The target is the LytTR family transcriptional regulator from Winogradskyella sp.

Target sequence: MINNSLTNLESNLNPFNFLRTNRTFIVNKQAISKISTYKNPRLKLILNTKLAKDIIVSREKVNTFKNWLDK

Starting minibinder sequence: MSRLARRVAIQEEILERSGDPDTPKDRRRLRVLKRRLRRLRRRLARGDDSPAARRAARRAIRAAQRLMNKNGVVKQ

Predicted complex (target, then binder):
Amino acid sequence: MINNSLTNLESNLNPFNFLRTNRTFIVNKQAISKISTYKNPRLKLILNTKLAKDIIVSREKVNTFKNWLDK
Amino acid sequence: MSRLARRVAIQEEILERSGDPDTPKDRRRLRVLKRRLRRLRRRLARGDDSPAARRAARRAIRAAQRLMNKNGVVKQ
Repeated sequence: MINNSLTNLESNLNPFNFLRTNRTFIVNKQAISKISTYKNPRLKLILNTKLAKDIIVSREKVNTFKNWLDK
Repeated sequence: MSRLARRVAIQEEILERSGDPDTPKDRRRLRVLKRRLRRLRRRLARGDDSPAARRAARRAIRAAQRLMNKNGVVKQ
């Protein structure tokens, strides 16, 4: 586990609403405005908040992310 | 540390690492909730776990979760 601090926080968030997309971010399903391809197979998330960064879904998390969206 | 005190501390950390909410009202709520959770964490750490302190802690946790559920994002 590269970031133990974020991992601890992740386990205390509702997994229906929150998913860890990479080492840096845990995103709320409701914050996602748009999803596009980012250097296949990764995805880029555009948020409906004022966060300046685009959020990248890492290669390892793409399938988990897609399944999570269907829930 | 009690289980409730740990929950308060974790929720405080989640808010500390959250992105800014979209509205001034929610940004203010974020600041208020962070302060409230910090105070409750300190109270519980001192051993004050009266029924009133526990009720206040549970209310603060629920309010923080509600704010995060709107469109919160947590970052490293």

All structures and outcomes here are computed rather than measured, so real binding may differ.

## Asp22→Val and Val74→Thr

What happens when the binder takes Asp22→Val in a loop and Val74→Thr in its strand?

Prediction: The mutant scores far below the starting design and cannot be placed reliably on the target. Asp22 had touched target Thr49 and hydrogen-bonded to the Lys50 backbone, while Val74 lay against target Ile26 and paired with its backbone. Either edit could be responsible, and neither is kept.

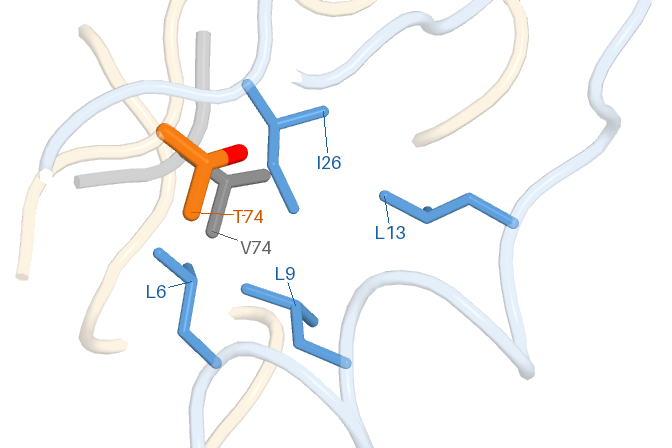
Val74→Thr, with the old side chain in gray, the new one in orange, and target Leu6, Leu9, Leu13 and Ile26 in blue. The close-ups each come from a single predicted structure, whose polar contacts are dashed; the text follows the consensus of the predictions, so the two can differ.

## Asp20→Phe

Binder loop residue Asp20 has no lasting contact with the target. What does Asp20→Phe do?

Prediction: Predicted binding is improved, and this becomes the best design so far. The Phe20 backbone hydrogen-bonds to target Thr49. Binder Asn71 trades target Thr49 for Gln30, and binder Asp22 loses its bond to the target Lys50 backbone. The ring itself has no evident partner, so it may act by reshaping the loop.

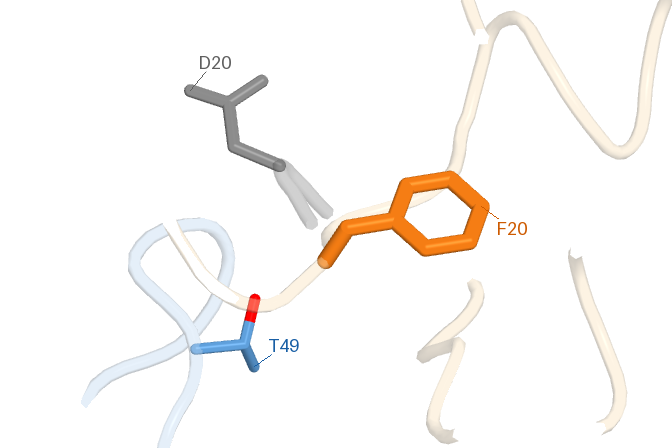
Asp20→Phe near target Thr49, with the old binder laid onto the new pose.

## Gly72→Asp

How does Gly72→Asp fare in the loop leading into the binder's strand?

Prediction: The calculation strongly disfavors it and finds no dependable binding arrangement. Gly72 had formed a backbone-to-backbone hydrogen bond with target Asn28. A charged group so close to the target may lose water without finding a compensating partner. Glycine stays.

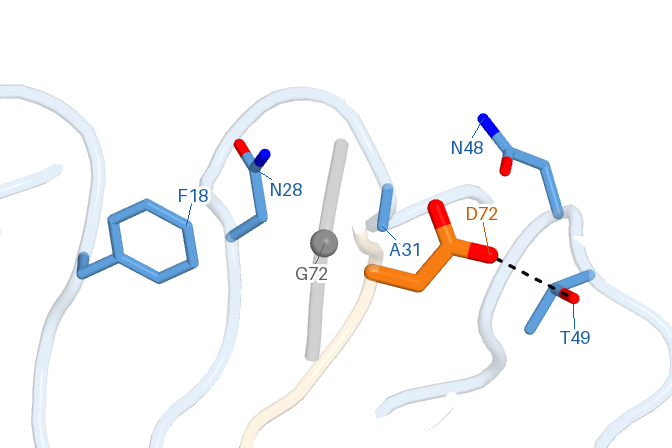
Gly72→Asp with target Phe18, Asn28, Ala31, Asn48 and Thr49.

## Arg17→Glu

What follows from reversing a charge on the binder's first helix with Arg17→Glu?

Prediction: The edit is predicted to be very damaging, leaving the binder's position uncertain. Arg17 had hydrogen-bonded to the backbone of target Asn4 and rested on Leu9. Glutamate is shorter and its charged side chain cannot donate a hydrogen bond, so it probably cannot fill this double role.

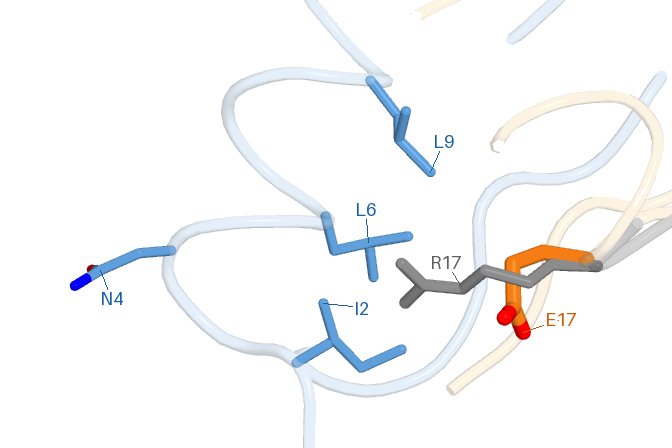
Arg17→Glu with target Ile2, Asn4, Leu6 and Leu9.

## Gly19→Leu

What does adding a hydrophobic side chain to a binder loop, Gly19→Leu, bring?

Prediction: The mutant is predicted to bind far more weakly, and no convincing complex emerges. Gly19 had only grazed target Thr49 and Leu51, which does little to explain so large a loss. Leucine's particular branched shape may fit this loop poorly.

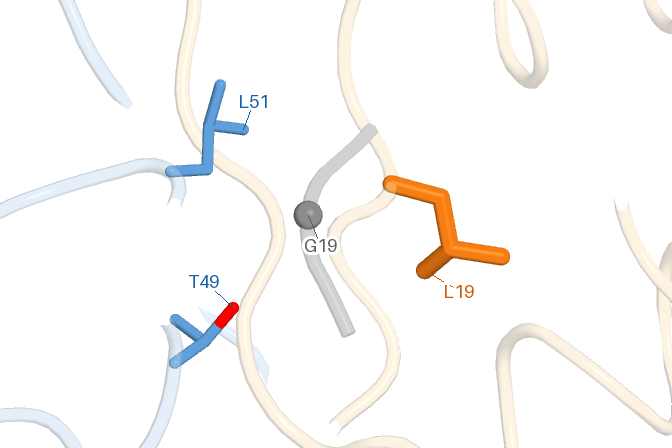
Gly19→Leu near target Thr49 and Leu51, with the mutant laid onto the earlier design's pose.

## Gly72→Tyr

How does the binder respond to an aromatic ring just before its strand, Gly72→Tyr?

Prediction: It scores below the best design so far. Tyr72 keeps the backbone bond with target Asn28 and lies against Ala31 and Thr49. However, binder Asn71 loses target Gln30 and Ala31, and a backbone bond to target Asn28 passes from binder Met68 to Asn71. The ring may cost its neighbors more than it adds.

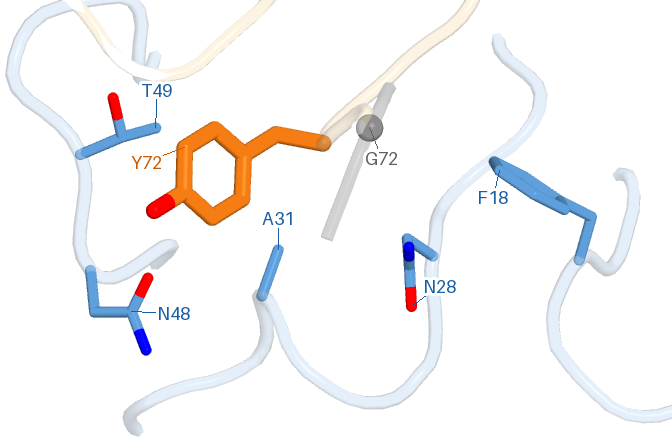
Gly72→Tyr among target Phe18, Asn28, Ala31, Asn48 and Thr49.

## Ile10→Asn

What is the effect of a polar replacement on the binder's first helix, Ile10→Asn?

Prediction: Predicted binding is reduced. Ile10 had rested on target Asn12. Asn10 keeps that contact, adds target Leu9 and hydrogen-bonds to Asn8, while binder Asn71 loses target Gln30. New contacts need not mean a better design: asparagine is costlier to bury and less suited to a helix, which may outweigh them.

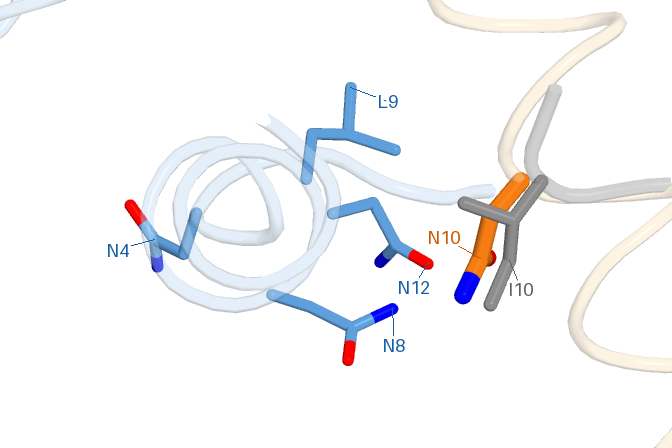
Ile10→Asn with target Asn4, Asn8, Leu9 and Asn12.

## Asp22→Leu

What if the binder's loop loses a charge through Asp22→Leu?

Prediction: The calculation disfavors the edit. In the best design so far, Asp22 forms a salt bridge with target Lys50. Leu22 finds no regular partner, and binder Val73 comes away from target Leu47 and Leu51. The charge pair probably helps hold this region in place.

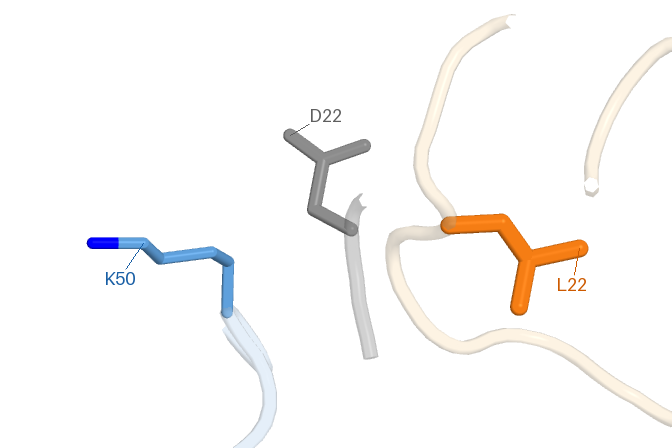
Asp22→Leu beside target Lys50.

## Glu13→Ser

Does shortening a side chain on the binder's first helix, Glu13→Ser, make a difference?

Prediction: Predicted binding is essentially unchanged, and Glu13 stays. Glutamate hydrogen-bonds to target Asn4 and lies against both Asn4 and Leu9. Serine retains only the packing against Asn4, while binder Met1 picks up target Ile2. The hydrogen bond appears dispensable.

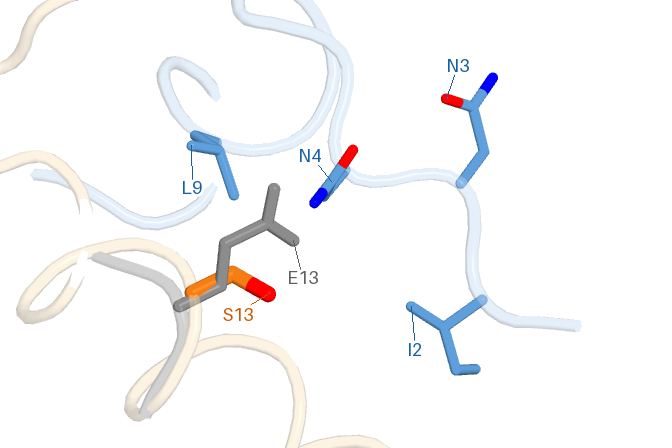
Glu13→Ser with target Ile2, Asn3, Asn4 and Leu9.

## Arg29→Ala and Lys75→Ile

What comes of combining Arg29→Ala in the binder's second helix with Lys75→Ile in its strand?

Prediction: The mutant is predicted to bind more tightly, and both edits are carried forward. The binder shifts on the target. Where Lys75 touched target Phe25 and Leu51, Ile75 nestles against Leu13, Phe18 and Ile26 and pairs with the Ile26 backbone. Binder Val73 gains target Phe18 and backbone pairing with Asn28, although binder Asn71 loses target Gln30 and Ala31.

Isoleucine suits both a strand and a hydrophobic patch, which offers a plausible explanation. Position 29 makes no lasting contact before or after, but the two edits are not tested apart, so neither can take the credit alone.

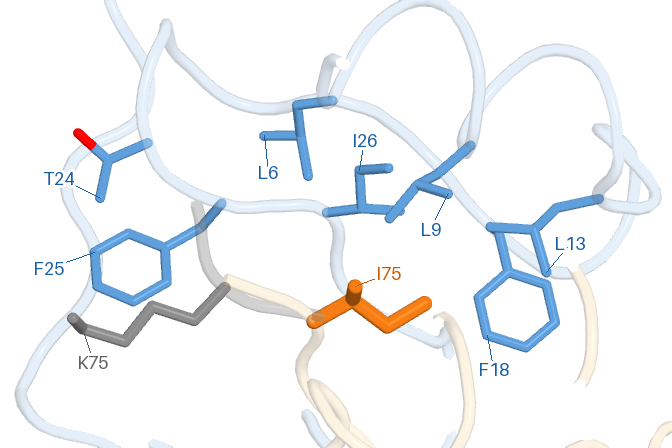
Lys75→Ile with target residues including Leu13, Phe18, Phe25 and Ile26.

## Glu13→Thr

With the binder in its shifted position, how does Glu13→Thr compare?

Prediction: It is predicted to be tolerated, with no clear gain, and is not adopted. Threonine still hydrogen-bonds to target Asn4 and touches Asn4 and Leu9, but lacks glutamate's contact with Asn3 and its bond to the Asn4 backbone. New contacts from binder Met1 and Ala9 to target Ile2 may compensate.

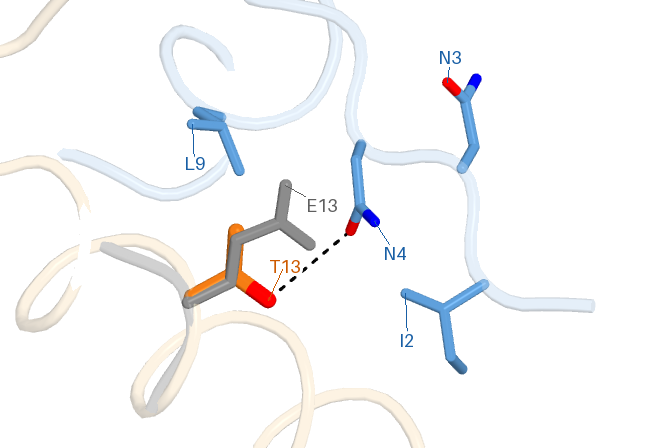
Glu13→Thr with target Ile2, Asn3, Asn4 and Leu9.

## Met68→Glu

What does Met68→Glu do in the binder's third helix?

Prediction: Predicted binding is sharply reduced. Like methionine, Glu68 sits against target Phe18 and bonds through its backbone to Asn28, so the local contacts do not explain the drop. Burying a carboxylate against an aromatic ring is a likely cost. Elsewhere, binder Val74 loses target Val27, and binder Glu13 loses target Asn3 and its bond to the Asn4 backbone.

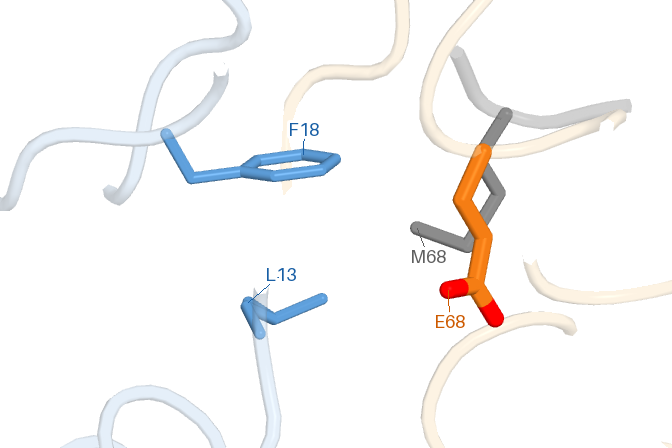
Met68→Glu beside target Leu13 and Phe18.

## Gly72→Pro

What happens when Gly72→Pro replaces a flexible binder residue with a rigid one?

Prediction: The edit is predicted to be advantageous and joins the best design so far. Since the shift, Gly72 has only brushed the target, whereas Pro72 fits against target Gln30, Ala31, Asn48 and Thr49. On either side, binder Asn71 and Val73 gain backbone hydrogen bonds to target Asn28, though binder Val74 loses target Leu47.

The compact, uncharged ring may fill the space and steady the entry to the strand. Aspartate and tyrosine were tried before the shift, so the comparison with them is indirect.

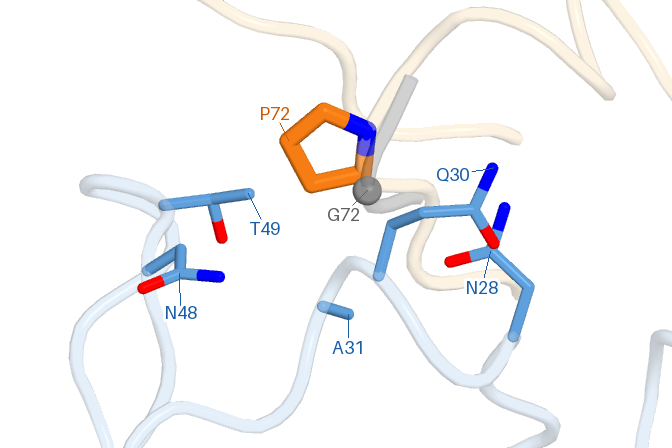
Gly72→Pro among target Asn28, Gln30, Ala31, Asn48 and Thr49.

## Ile14→Pro

How does the same ring fare in the binder's first helix, as Ile14→Pro?

Prediction: The mutant scores far below the best design so far, with no trustworthy placement on the target. Ile14 had covered target Leu9 and Leu13. Proline removes that branched hydrophobic side chain and lacks the backbone NH a helix uses, so both packing and helix shape probably suffer.

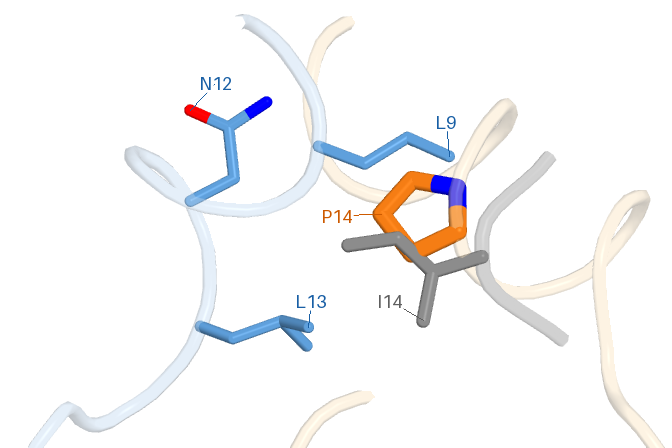
Ile14→Pro with target Leu9, Asn12 and Leu13.

## Glu13→Thr alongside Pro72

Does Glu13→Thr behave differently now that the binder carries Pro72?

Prediction: It again scores about level with the best design so far, and glutamate remains. Thr13 touches target Asn4 and Leu9, this time without a hydrogen bond, while binder Met1, Arg6 and Ala9 reach target Ile2. Packing seems able to stand in for glutamate's polar contacts.

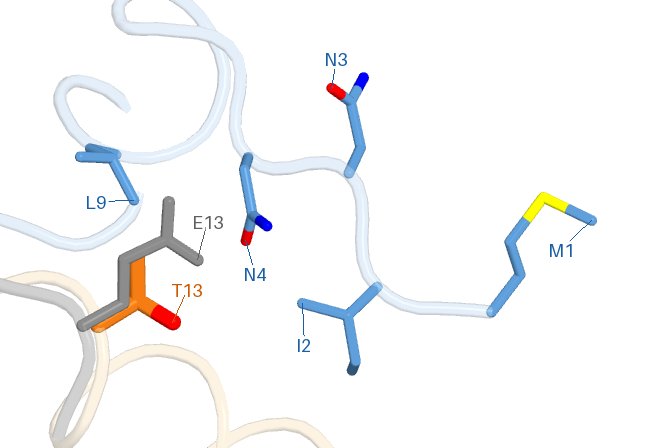
Glu13→Thr with target Met1, Ile2, Asn3, Asn4 and Leu9.

## Glu13→Gly

What if Glu13→Gly removes this binder side chain altogether?

Prediction: Much weaker binding is predicted. Gly13 loses target Asn3 and Asn4 and scarcely reaches Leu9. Farther off, binder Met68 and Asn69 lose hydrogen bonds to target Asn28, Asn17 and Gln30. Since serine and threonine are tolerated, the position may need at least a small side chain to meet Asn4, and glycine may also loosen the helix.

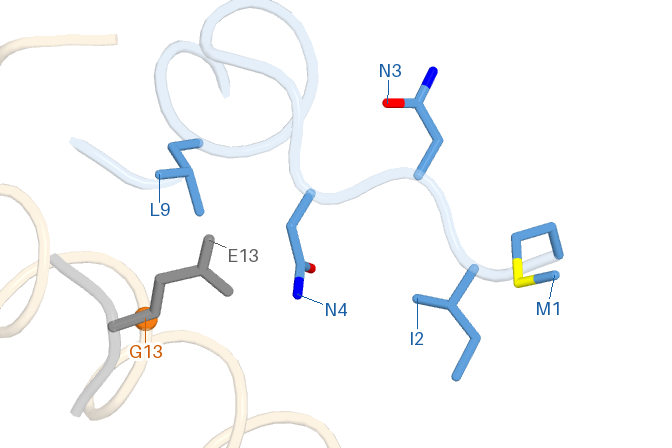
Glu13→Gly with target Met1, Ile2, Asn3, Asn4 and Leu9.

## Gly19→Phe and Arg43→Ala

How do Gly19→Phe in the binder's loop and Arg43→Ala in its second helix work together?

Prediction: The calculation neither favors nor disfavors the pair, and it is not kept. Phe19 settles on target Leu51, which glycine only skimmed, while position 43 has no regular target partner in either form. Binder Asp22 and Val74 gain target Lys50 and Leu47, respectively, but binder Val73 loses target Phe18 and a bond to Asn28.

Gains and losses may cancel. Leucine's earlier result is therefore no general ban on bulk at position 19, as side-chain shape or the other edits may matter.

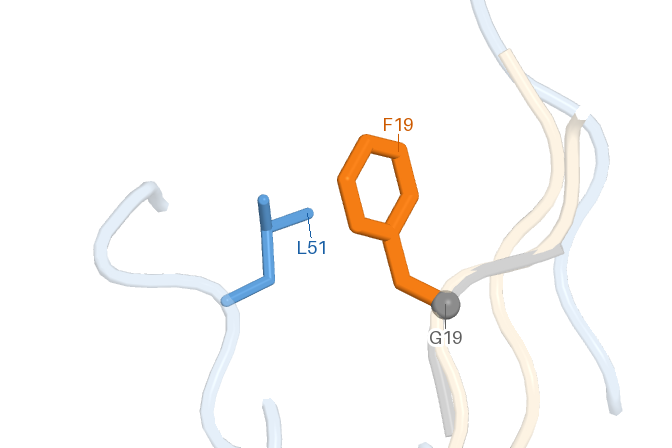
Gly19→Phe beside target Leu51.

## Gln11→Phe

What does an aromatic ring on the binder's first helix, Gln11→Phe, change?

Prediction: Predicted binding stays about the same, so glutamine is retained. Gln11 had no persistent contact, whereas Phe11 meets target Asn12. Meanwhile, target Leu13 exchanges binder Ile75 for Met68. A ring laid against a polar side chain probably offers little hydrophobic gain.

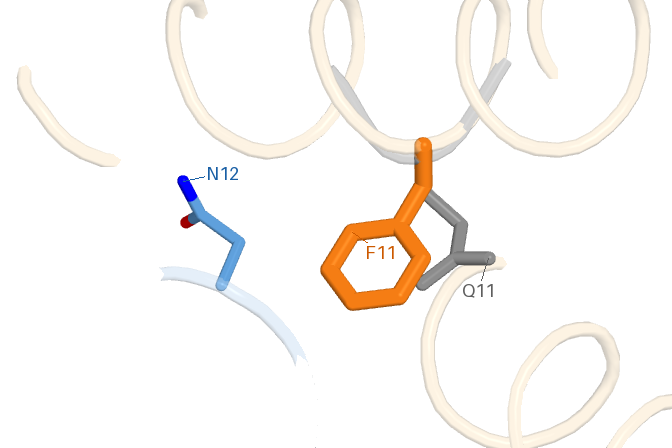
Gln11→Phe beside target Asn12.

## Glu12→Lys

What is the effect of the charge reversal Glu12→Lys on the same binder helix?

Prediction: It is predicted to be damaging. Neither side chain makes lasting contact with the target, so the cause seems indirect. Neighboring Glu13 loses target Asn3 and its bond to the Asn4 backbone, and binder Val73 loses a bond to target Asn28. Another positive charge may unsettle this arginine-rich binder.

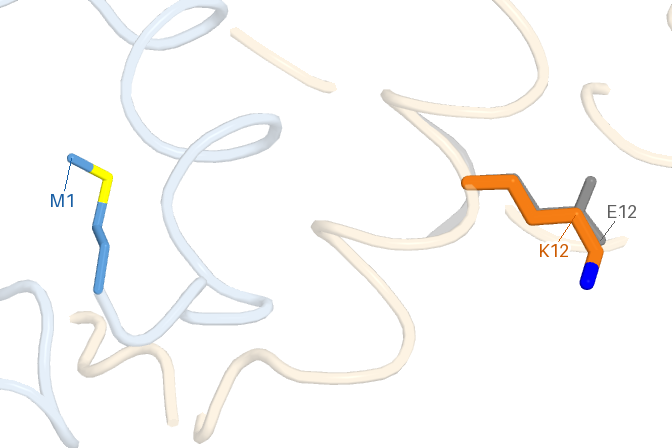
Glu12→Lys with target Met1.

## What this target wants from a binder

The best design overall carries Asp20→Phe, Arg29→Ala, Gly72→Pro and Lys75→Ile. It scores far above the starting design, and its interface is predicted with confidence.

Final sequence: MSRLARRVAIQEEILERSGFPDTPKDRRALRVLKRRLRRLRRRLARGDDSPAARRAARRAIRAAQRLMNKNPVVIQ

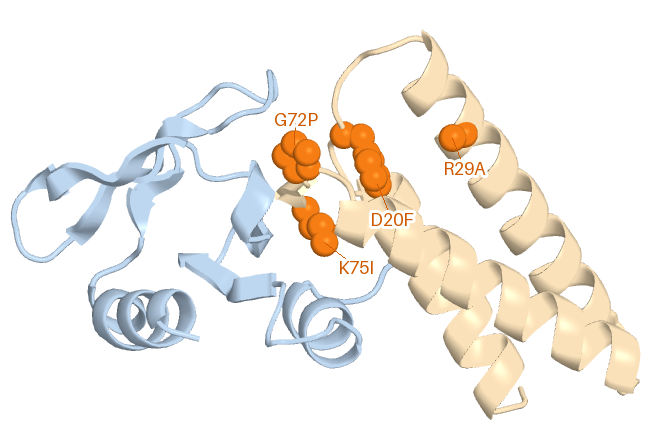
The whole final complex, with the target in pale blue, the binder in pale orange and the side chains that differ from the start as orange spheres.

The predictions favor a short hydrophobic binder strand, Val73 to Ile75, that pairs with the backbone of target Ile26 and Asn28. Binder Ile75 covers target Leu13, Phe18 and Ile26, and binder Met68 and Val73 join it on Phe18. Just before the strand, a compact proline at 72 is favored, and binder Asn69 supplies a hydrogen bond to target Asn17.

On the binder's first helix, they favor isoleucine at 10 against target Asn12, isoleucine at 14 against target Leu9 and Leu13, and arginine at 17 reaching the target Asn4 backbone. Position 13 accepts glutamate, serine or threonine. In the following binder loop, phenylalanine is preferred to aspartate at 20, and aspartate to leucine at 22.

The calculation disfavors acidic residues at binder positions 17, 68 and 72, as well as tyrosine at 72 and leucine at 19, each in the setting tested. It also argues against asparagine at 10, lysine at 12 and, more strongly, glycine at 13 or proline at 14, both of which tend to disrupt a helix.